Client: My target is a RING-type domain-containing protein from Actinomycetes, possibly just one domain of it, and my binder is an antibody Fv.

Target: MGYGYYTVITRDGREIEAGYLVSAECDRSACEVTIDRGLDALCGETPGGDEYGCGRYFCDTDLFILPCGHQVCGRCRHRHQC

Starting design: VH: EVQLVESGGGLVQPKGSLKLSCAASGFTFSRISMNWVRQAPGKGLEWVARILGKFYNYVTYYADSVKDRFTISRDDSQSMLYLQMNNLKTEDTAMYYCVRSTFVYWGQGTSVTVSS VL: DIQMTQSPASLSASVGETVTITCRASGNVGRRLAWFQQKQGKSPQLLVYNANRLLDGVPSRFSGSGSGTQYSLKINSLQPEDFGSYYCQHSYDPVYTFGGGTKLEIK

Predicted structure:
């Protein structure tokens, strides 16, 4: 029964740790807010990206819930329609 | 369209067992974290459990009130969410809702009554 | 587990009034705080997420605020369709909790 982290590869090829036990800065450029990289901070549904979002982790001010119920960052909000 | 349909509720005696099901459709089920939330008659909402998706290795979390008695599970090939409830108590009497991550989509609920 | 203390438990108000419901967390929830409306006989509906962001389609008379351990939902210019129960919920740690609820009755 695992608790909450795994390694992901970002879109620019970097390997990072994610999960509720992983504390890091928000992935938005110039944002210095510290977050936990749990599911509540994920853009899209898949760490590292999918058809809904970029799979990076953001603070609450850059996360939005689309009408289809997927959580995404501001950039992906502009690109994704549902 | 996203649909969540619960089933398996009913009347059961204390210390009995019951397994709830939720049939999901309209989305890629395997990626999405799923929850059970319950509401006792005339009472407020209580989050019960969640199970993460495939890419979070299906990790589970439980409310203290049900830990060690309830087991959340999923079958991604059939897009089904389950709640196995063992050693039931009268305080487990409630409407049980299947809820998708972000809590935008809720099922209609299935009723469980634990009574002697 | 972080506990949510919601007040008041019940509230009566007239159409056109402004009401405020509060929610206090036993620990910092990092603004991962949501508000739900539940009308009798129906499943709950999400109104506000991340403390102050309205879900698309929610009337602008609803607003959320707060940070740390203190959060509020405000309903301006109360309408007849706003009666029902309201719940806060945090999603900050891996275990979620709801507040005890507020029953809003319209006079």
């Amino acid at each position: 029964m695992g608790y909450g982290y795994y390694t992901v590869i970002t879109r620019d090829g970097r390997e990072i740790e994610a999960g509720y036990l992983v504390s890091a800065e928000c992935d938005r450029s110039a944002c210095e807010v510290t977050i936990d990289r749990g599911l509540d901070a994920l853009c899209g549904e898949t760490p590292g990206g999918d058809e809904y979002g970029c799979g990076r982790y953001f603070c609450d001010t850059d996360l939005f819930i689309l009408p289809c119920g997927h959580q995404v960052c501001g950039r992906c909000r502009h690109r994704h329609q549902c | 369209e996203v649909q969540l349909v619960e089933s398996g509720g009913g009347l059961v005696q204390p210390k009995g067992s019951l397994k709830l099901s939720c049939a999901a459709s309209g989305f890629t089920f395997s990626r999405i974290s799923m929850n059970w939330v319950r509401q006792a008659p005339g009472k407020g909402l209580e989050w019960v459990a969640r199970i993460l998706g495939k890419f979070y290795n299906y990790v589970t979390y439980y409310a203290d009130s049900v830990k060690d008695r309830f087991t959340i599970s999923r079958d991604d090939s059939q897009s089904m969410l389950y709640l196995q409830m063992n050693n039931l108590k009268t305080e487990d009497t409630a409407m049980y809702y299947c809820v998708r991550s972000t809590f935008v989509y809720w099922g209609q609920g299935t009723s469980v009554t634990v009574s002697s | 587990d972080i506990q949510m203390t919601q007040s008041p438990a019940s509230l009566s108000a007239s159409v056109g009034e402004t009401v405020t419901i509060t929610c206090r967390a036993s620990g910092n929830v990092g603004r991962r705080l949501a508000w739900f409306q539940q009308k009798q006989g129906k499943s709950p509906q999400l109104l506000v997420y991340n403390a102050n962001r309205l879900l698309d389609g929610v009337p602008s008379r609803f607003s959320g605020s707060g940070s740390g351990t203190q959060y509020s939902l405000k309903i301006n210019s109360l309408q007849p369709e706003d009666f029902g129960s309201y719940y806060c919920q945090h999603s900050y740690d891996p275990v979620y909790t709801f507040g005890g609820g507020t029953k809003l009755e319209i006079k």

How does it sit?

Consultant: Every structure and outcome here is a computed prediction, with no assay behind it. Numbering runs sequentially along each chain.

Heavy-chain CDR-H2 lays Y56 against target Y6, L39, L42 and P47, while heavy-chain R50 hydrogen-bonds to target Y20. CDR-H3 meets target C68 and G69. Light-chain R31 and R32 form salt bridges with target D60 and D40, respectively, and light-chain Y49, N50 and R53 follow the target's backbone from D60 to I65.

Client: What does heavy-chain V104P + light-chain R53K do?

Consultant: It underperforms the starting design, our first reference, by a wide margin in silico. Heavy-chain V104 rests on target G69, and light-chain R53 lies against target F64, hydrogen-bonding to the backbone of T61 and L63. Afterwards, no reliable pose emerges. Proline may distort CDR-H3, and lysine lacks arginine's flat, branched tip, but either could be responsible.

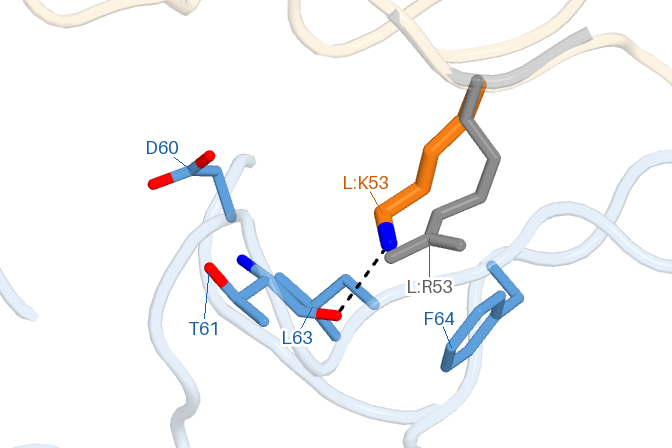
Light-chain R53K near target D60, T61, L63 and F64, with the old side chain gray, the new one orange and target residues blue. Only one of the repeated predictions is pictured each time, with dashes for its possible hydrogen bonds; a bond that most other predictions lack is treated as absent in the text.

Client: And heavy-chain L52M + light-chain N50L?

Consultant: In silico, this falls far below the reference. Heavy-chain L52 originally touches target L39, and light-chain N50 hydrogen-bonds to target D60's backbone. Leucine's side chain cannot make that bond, a plausible cost, though the new placement is too uncertain to tell.

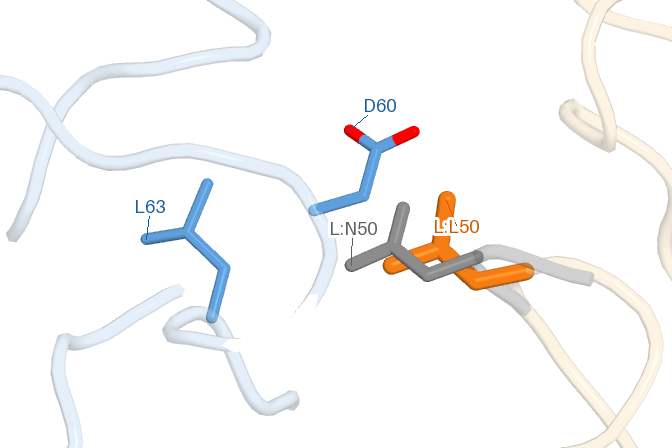
Light-chain N50L beside target D60 and L63.

Client: How about heavy-chain R50Q + light-chain R32E?

Consultant: The pair underperforms in silico. Heavy-chain Q50 loses arginine's hold on target Y20. Light-chain E32 gives up the salt bridge to target D40 and backbone bonds to D40 and F58, placing a negative charge beside D40 instead. Repulsion probably contributes, and new hydrogen bonds from heavy-chain T28 to target E51 and Y52 do not appear to compensate.

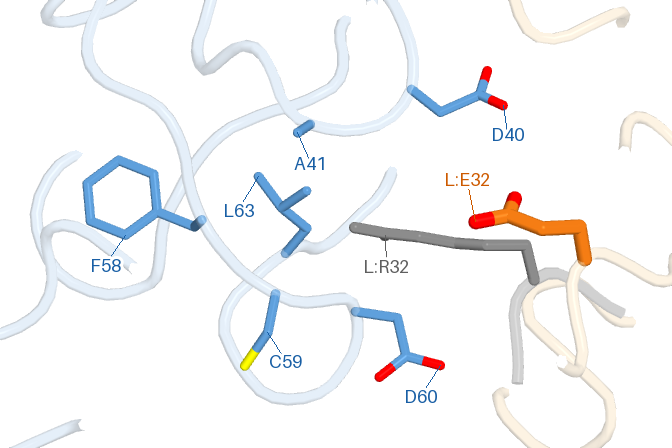
Light-chain R32E among target residues including D40, F58 and D60.

Client: What about heavy-chain R31S + S101H?

Consultant: This step outperforms the reference in silico and replaces it. Heavy-chain S31 surrenders a salt bridge to target E51 and only grazes E45 and T46. Heavy-chain H101 reaches target L39, whereas serine merely brushed E45. Covering that leucine with a ring may help, though neither change is isolated.

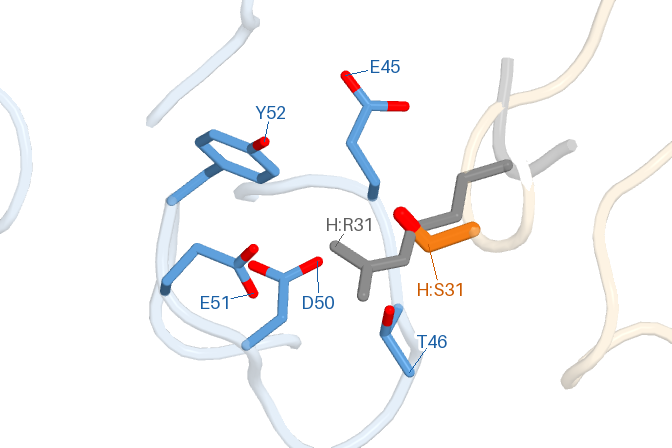
Heavy-chain R31S near target E45, T46, E51 and Y52.

Client: Then heavy-chain Y56G + light-chain D93A?

Consultant: It ties in silico, so the reference stays. Glycine abandons heavy-chain Y56's packing on target Y6, V8, L39, L42 and P47, and its hydrogen bond to Y57. Light-chain residue 93 shifts from grazing target Y20 to grazing D40. Heavy-chain R50 gains a salt bridge to target D40, which may offset some loss, but the contacts don't fully explain the tie.

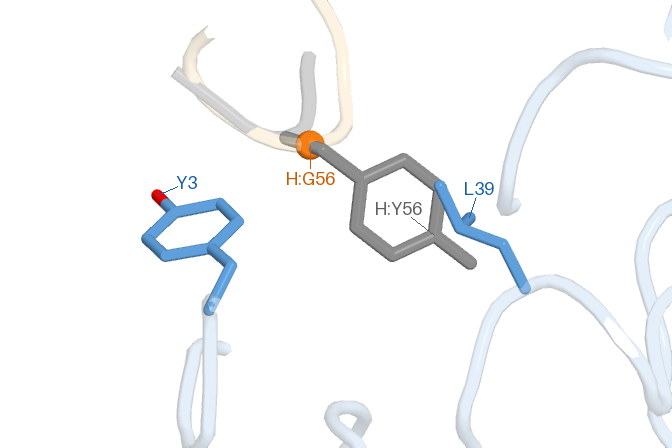
Heavy-chain Y56G near target Y3 and L39, with the old binder laid onto the new pose.

Client: What happens with heavy-chain G53N + light-chain D93N?

Consultant: We get a new reference, as both changes together outperform in silico. Heavy-chain N53 hydrogen-bonds to target E45's backbone, where glycine had no lasting contact. Heavy-chain Y56 adds bonds to target Y6 and the backbone of R37 and G38. Light-chain N93 only skims target Y3 and D40, but shedding a negative charge near D40 could help too.

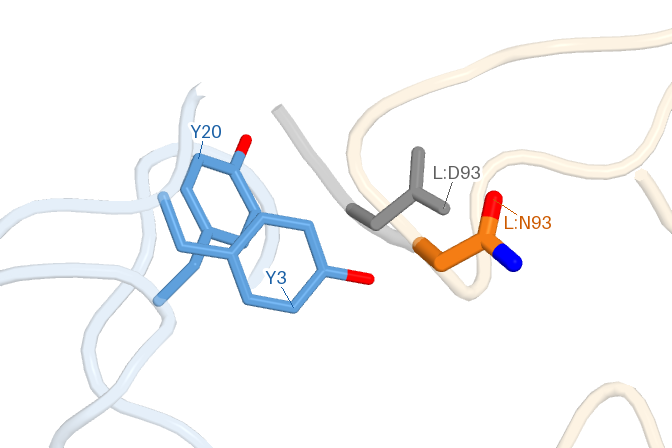
Light-chain D93N with target Y3 and Y20.

Client: And light-chain Y49K + D56Y?

Consultant: That underperforms the reference in silico. Light-chain K49 still touches target I65, but loses tyrosine's packing on F64 and its bond to I65's backbone. Light-chain residue 56 meets target P67 either way. The likelier cost is therefore removing the aromatic ring from a hydrophobic patch.

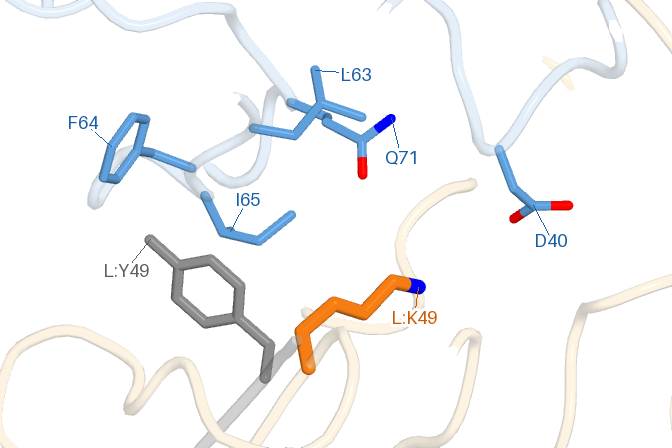
Light-chain Y49K near target L63, F64 and I65.

Client: How does heavy-chain F55Y + light-chain R31G fare?

Consultant: The two designs are about level in silico, and the reference stands. Heavy-chain Y55 keeps phenylalanine's contact with target T46 but loses those with P47 and Y6. Light-chain G31 forfeits the salt bridge to target D60, suggesting that this charge pair is dispensable.

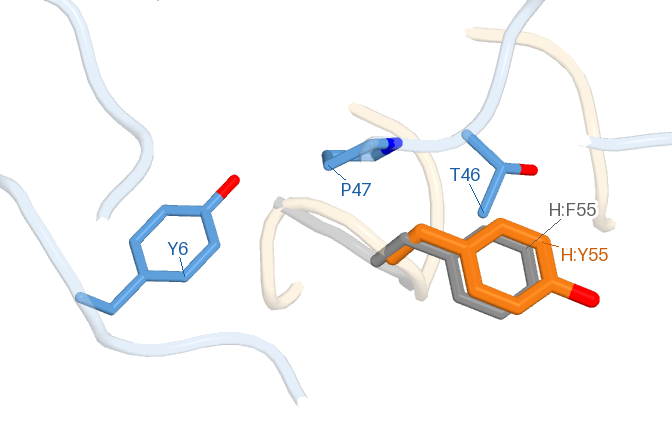
Heavy-chain F55Y with target Y6, T46 and P47.

Client: What of light-chain L55S + S91P?

Consultant: It neither outperforms nor underperforms in silico, so it is not kept. Light-chain S55 lets go of target I65, while light-chain P91 settles against target D40, which serine scarcely reached. Heavy-chain hydrogen bonds also reshuffle, so gains and losses may cancel.

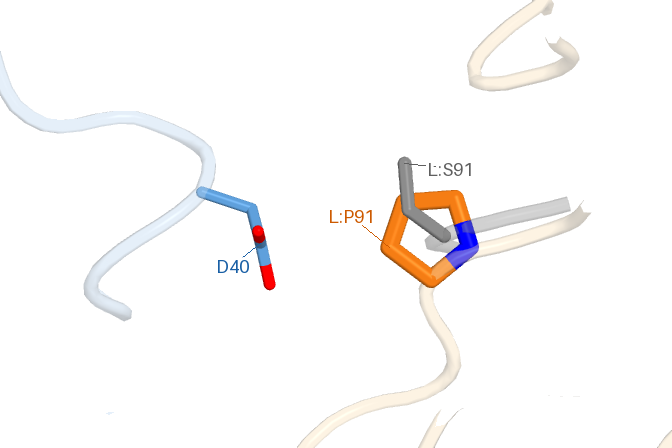
Light-chain S91P beside target D40.

Client: And heavy-chain N53S + H101Y?

Consultant: In silico, the reference outperforms this variant. Heavy-chain S53 loses the bond to target E45's backbone, and heavy-chain Y56 loses those to target R37 and G38. Heavy-chain Y101 keeps histidine's packing on target L39 and even adds a backbone bond. I infer that serine is too short to anchor CDR-H2, although the larger ring could also carry a cost.

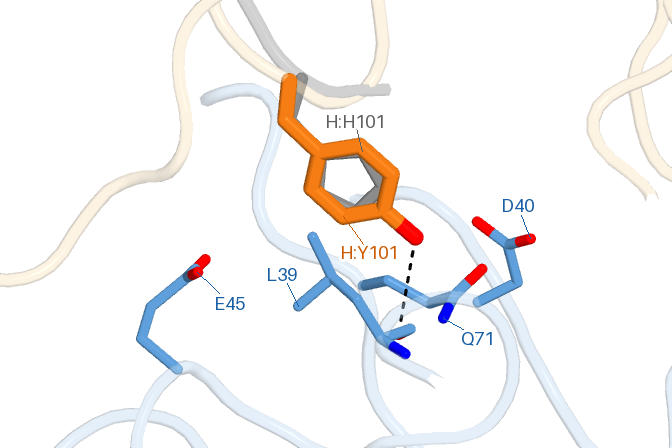
Heavy-chain H101Y near target L39, D40, E45 and Q71.

Client: What about heavy-chain T28I + light-chain R32E?

Consultant: This step underperforms in silico. Heavy-chain residue 28 stays marginal near target Y52. Light-chain E32 again replaces backbone bonds to target D40 and F58 with a like charge beside D40, and light-chain Y96 slips off D40. Two setbacks with different partners point toward the glutamate.

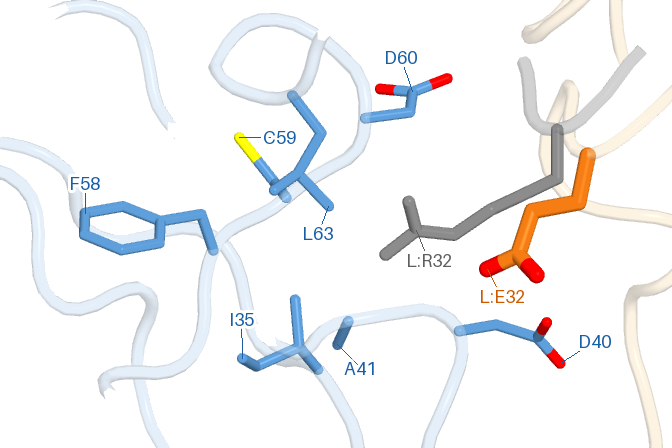
Light-chain R32E with nearby target residues, including D40, F58 and D60.

Client: Then heavy-chain L52D + K54P?

Consultant: It outperforms in silico and becomes the reference. Heavy-chain residue 52 only brushes target L39 before and after, and residue 54 has no stable contact in either form. Nearby, heavy-chain R50 gains packing on target Y20 and L39, and heavy-chain F55 on target R11, while heavy-chain Y56 loses bonds to target Y6 and G38. The benefit looks indirect, perhaps from a reshaped or stiffer CDR-H2.

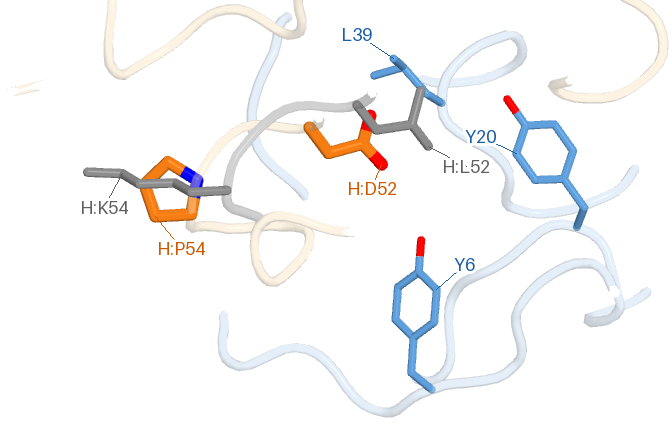
Heavy-chain L52D + K54P near target Y6, Y20 and L39.

Client: How about heavy-chain R50E + light-chain N93Y?

Consultant: The variant underperforms severely in silico, and the pose changes. Heavy-chain R50 ties together target Y20, L39 and D40, whereas glutamate pairs with target R77 instead. Light-chain residue 93 leaves target Y3 and grazes P67. Reversing a charge that faces D40 plausibly dislodges the antibody, though tyrosine's bulk may contribute.

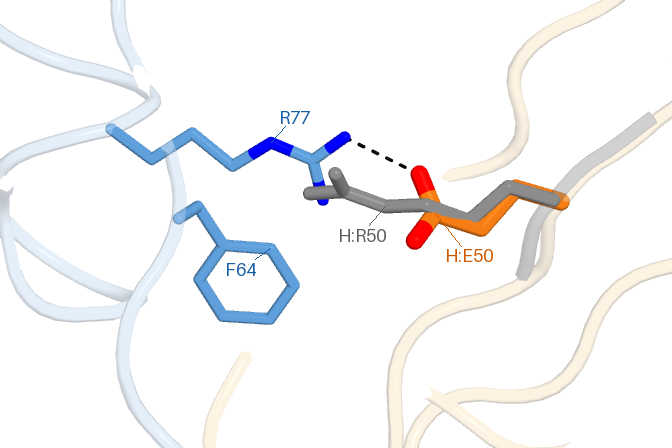
Heavy-chain R50E near target F64 and R77, with the old binder laid onto the new pose.

Client: And heavy-chain H101I + light-chain R32H?

Consultant: Here too the design underperforms in silico. Heavy-chain I101 preserves contact with target L39. Light-chain H32 loses the backbone bonds to target D40 and F58 and hardly reaches D60. Histidine is shorter and mostly neutral, so avoiding repulsion seems insufficient: this site appears to suit arginine's reach and hydrogen-bond donors.

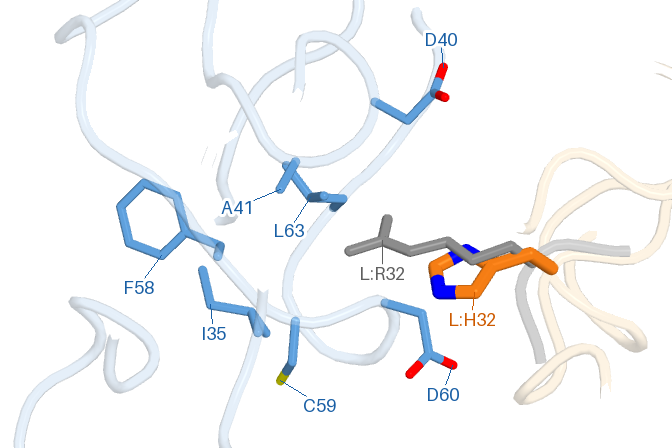
Light-chain R32H facing target residues including D40, F58 and D60.

Client: What does heavy-chain T102F + light-chain L55I give?

Consultant: It matches the reference in silico and is not adopted. Heavy-chain F102 trades threonine's contacts with target I65 and G69 for packing on Q71, while light-chain I55 stays on target I65. Heavy-chain H101 gains a bond to target D40, perhaps balancing light-chain R32's lost contacts with target F58 and D60.

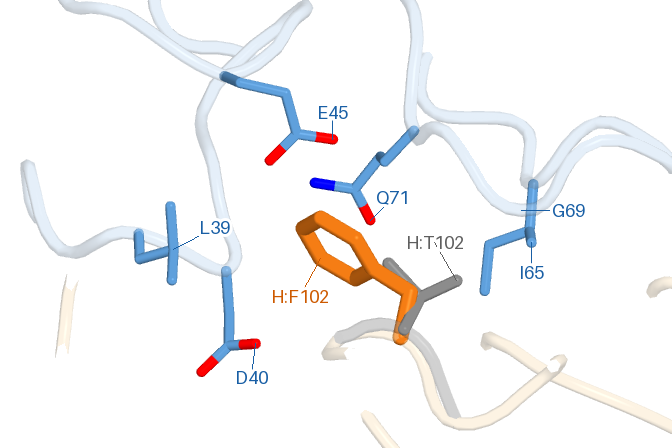
Heavy-chain T102F near target I65, G69 and Q71.

Client: Which design comes out best overall?

Consultant: The one carrying heavy-chain R31S + L52D + G53N + K54P + S101H and light-chain D93N. It far outperforms the start in silico, with a confidently predicted interface.

Final design: VH: EVQLVESGGGLVQPKGSLKLSCAASGFTFSSISMNWVRQAPGKGLEWVARIDNPFYNYVTYYADSVKDRFTISRDDSQSMLYLQMNNLKTEDTAMYYCVRHTFVYWGQGTSVTVSS VL: DIQMTQSPASLSASVGETVTITCRASGNVGRRLAWFQQKQGKSPQLLVYNANRLLDGVPSRFSGSGSGTQYSLKINSLQPEDFGSYYCQHSYNPVYTFGGGTKLEIK

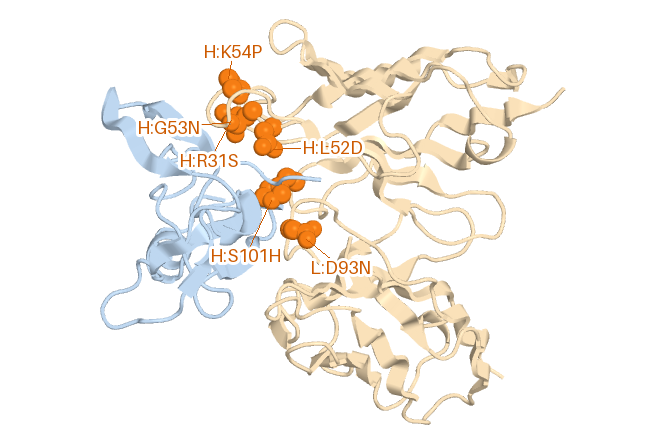
The whole final complex, with the target pale blue, the binder pale orange and side chains that differ from the start as orange spheres.

Client: So what does this target want from a binder?

Consultant: The predictions favor arginines around target D40: heavy-chain R50 for the salt bridge and contacts with target Y20 and L39, and light-chain R32 for backbone hydrogen bonds. Along target D60 to I65, they favor aromatic light-chain Y49 and the hydrogen-bond donors light-chain N50 and R53. On the heavy chain, they favor N53 reaching target E45's backbone, H101 covering target L39, and D52 with P54 in CDR-H2. Because changes come in pairs, these individual assignments remain inferences.

Heavy-chain Y56 and T102 and light-chain R31 and L55 appear replaceable despite their contacts. The predictions argue most consistently against acidic side chains facing target D40 and against losing those arginines, and more tentatively against proline at heavy-chain position 104 or stripping hydrogen-bonding groups from residues that grip the target's backbone.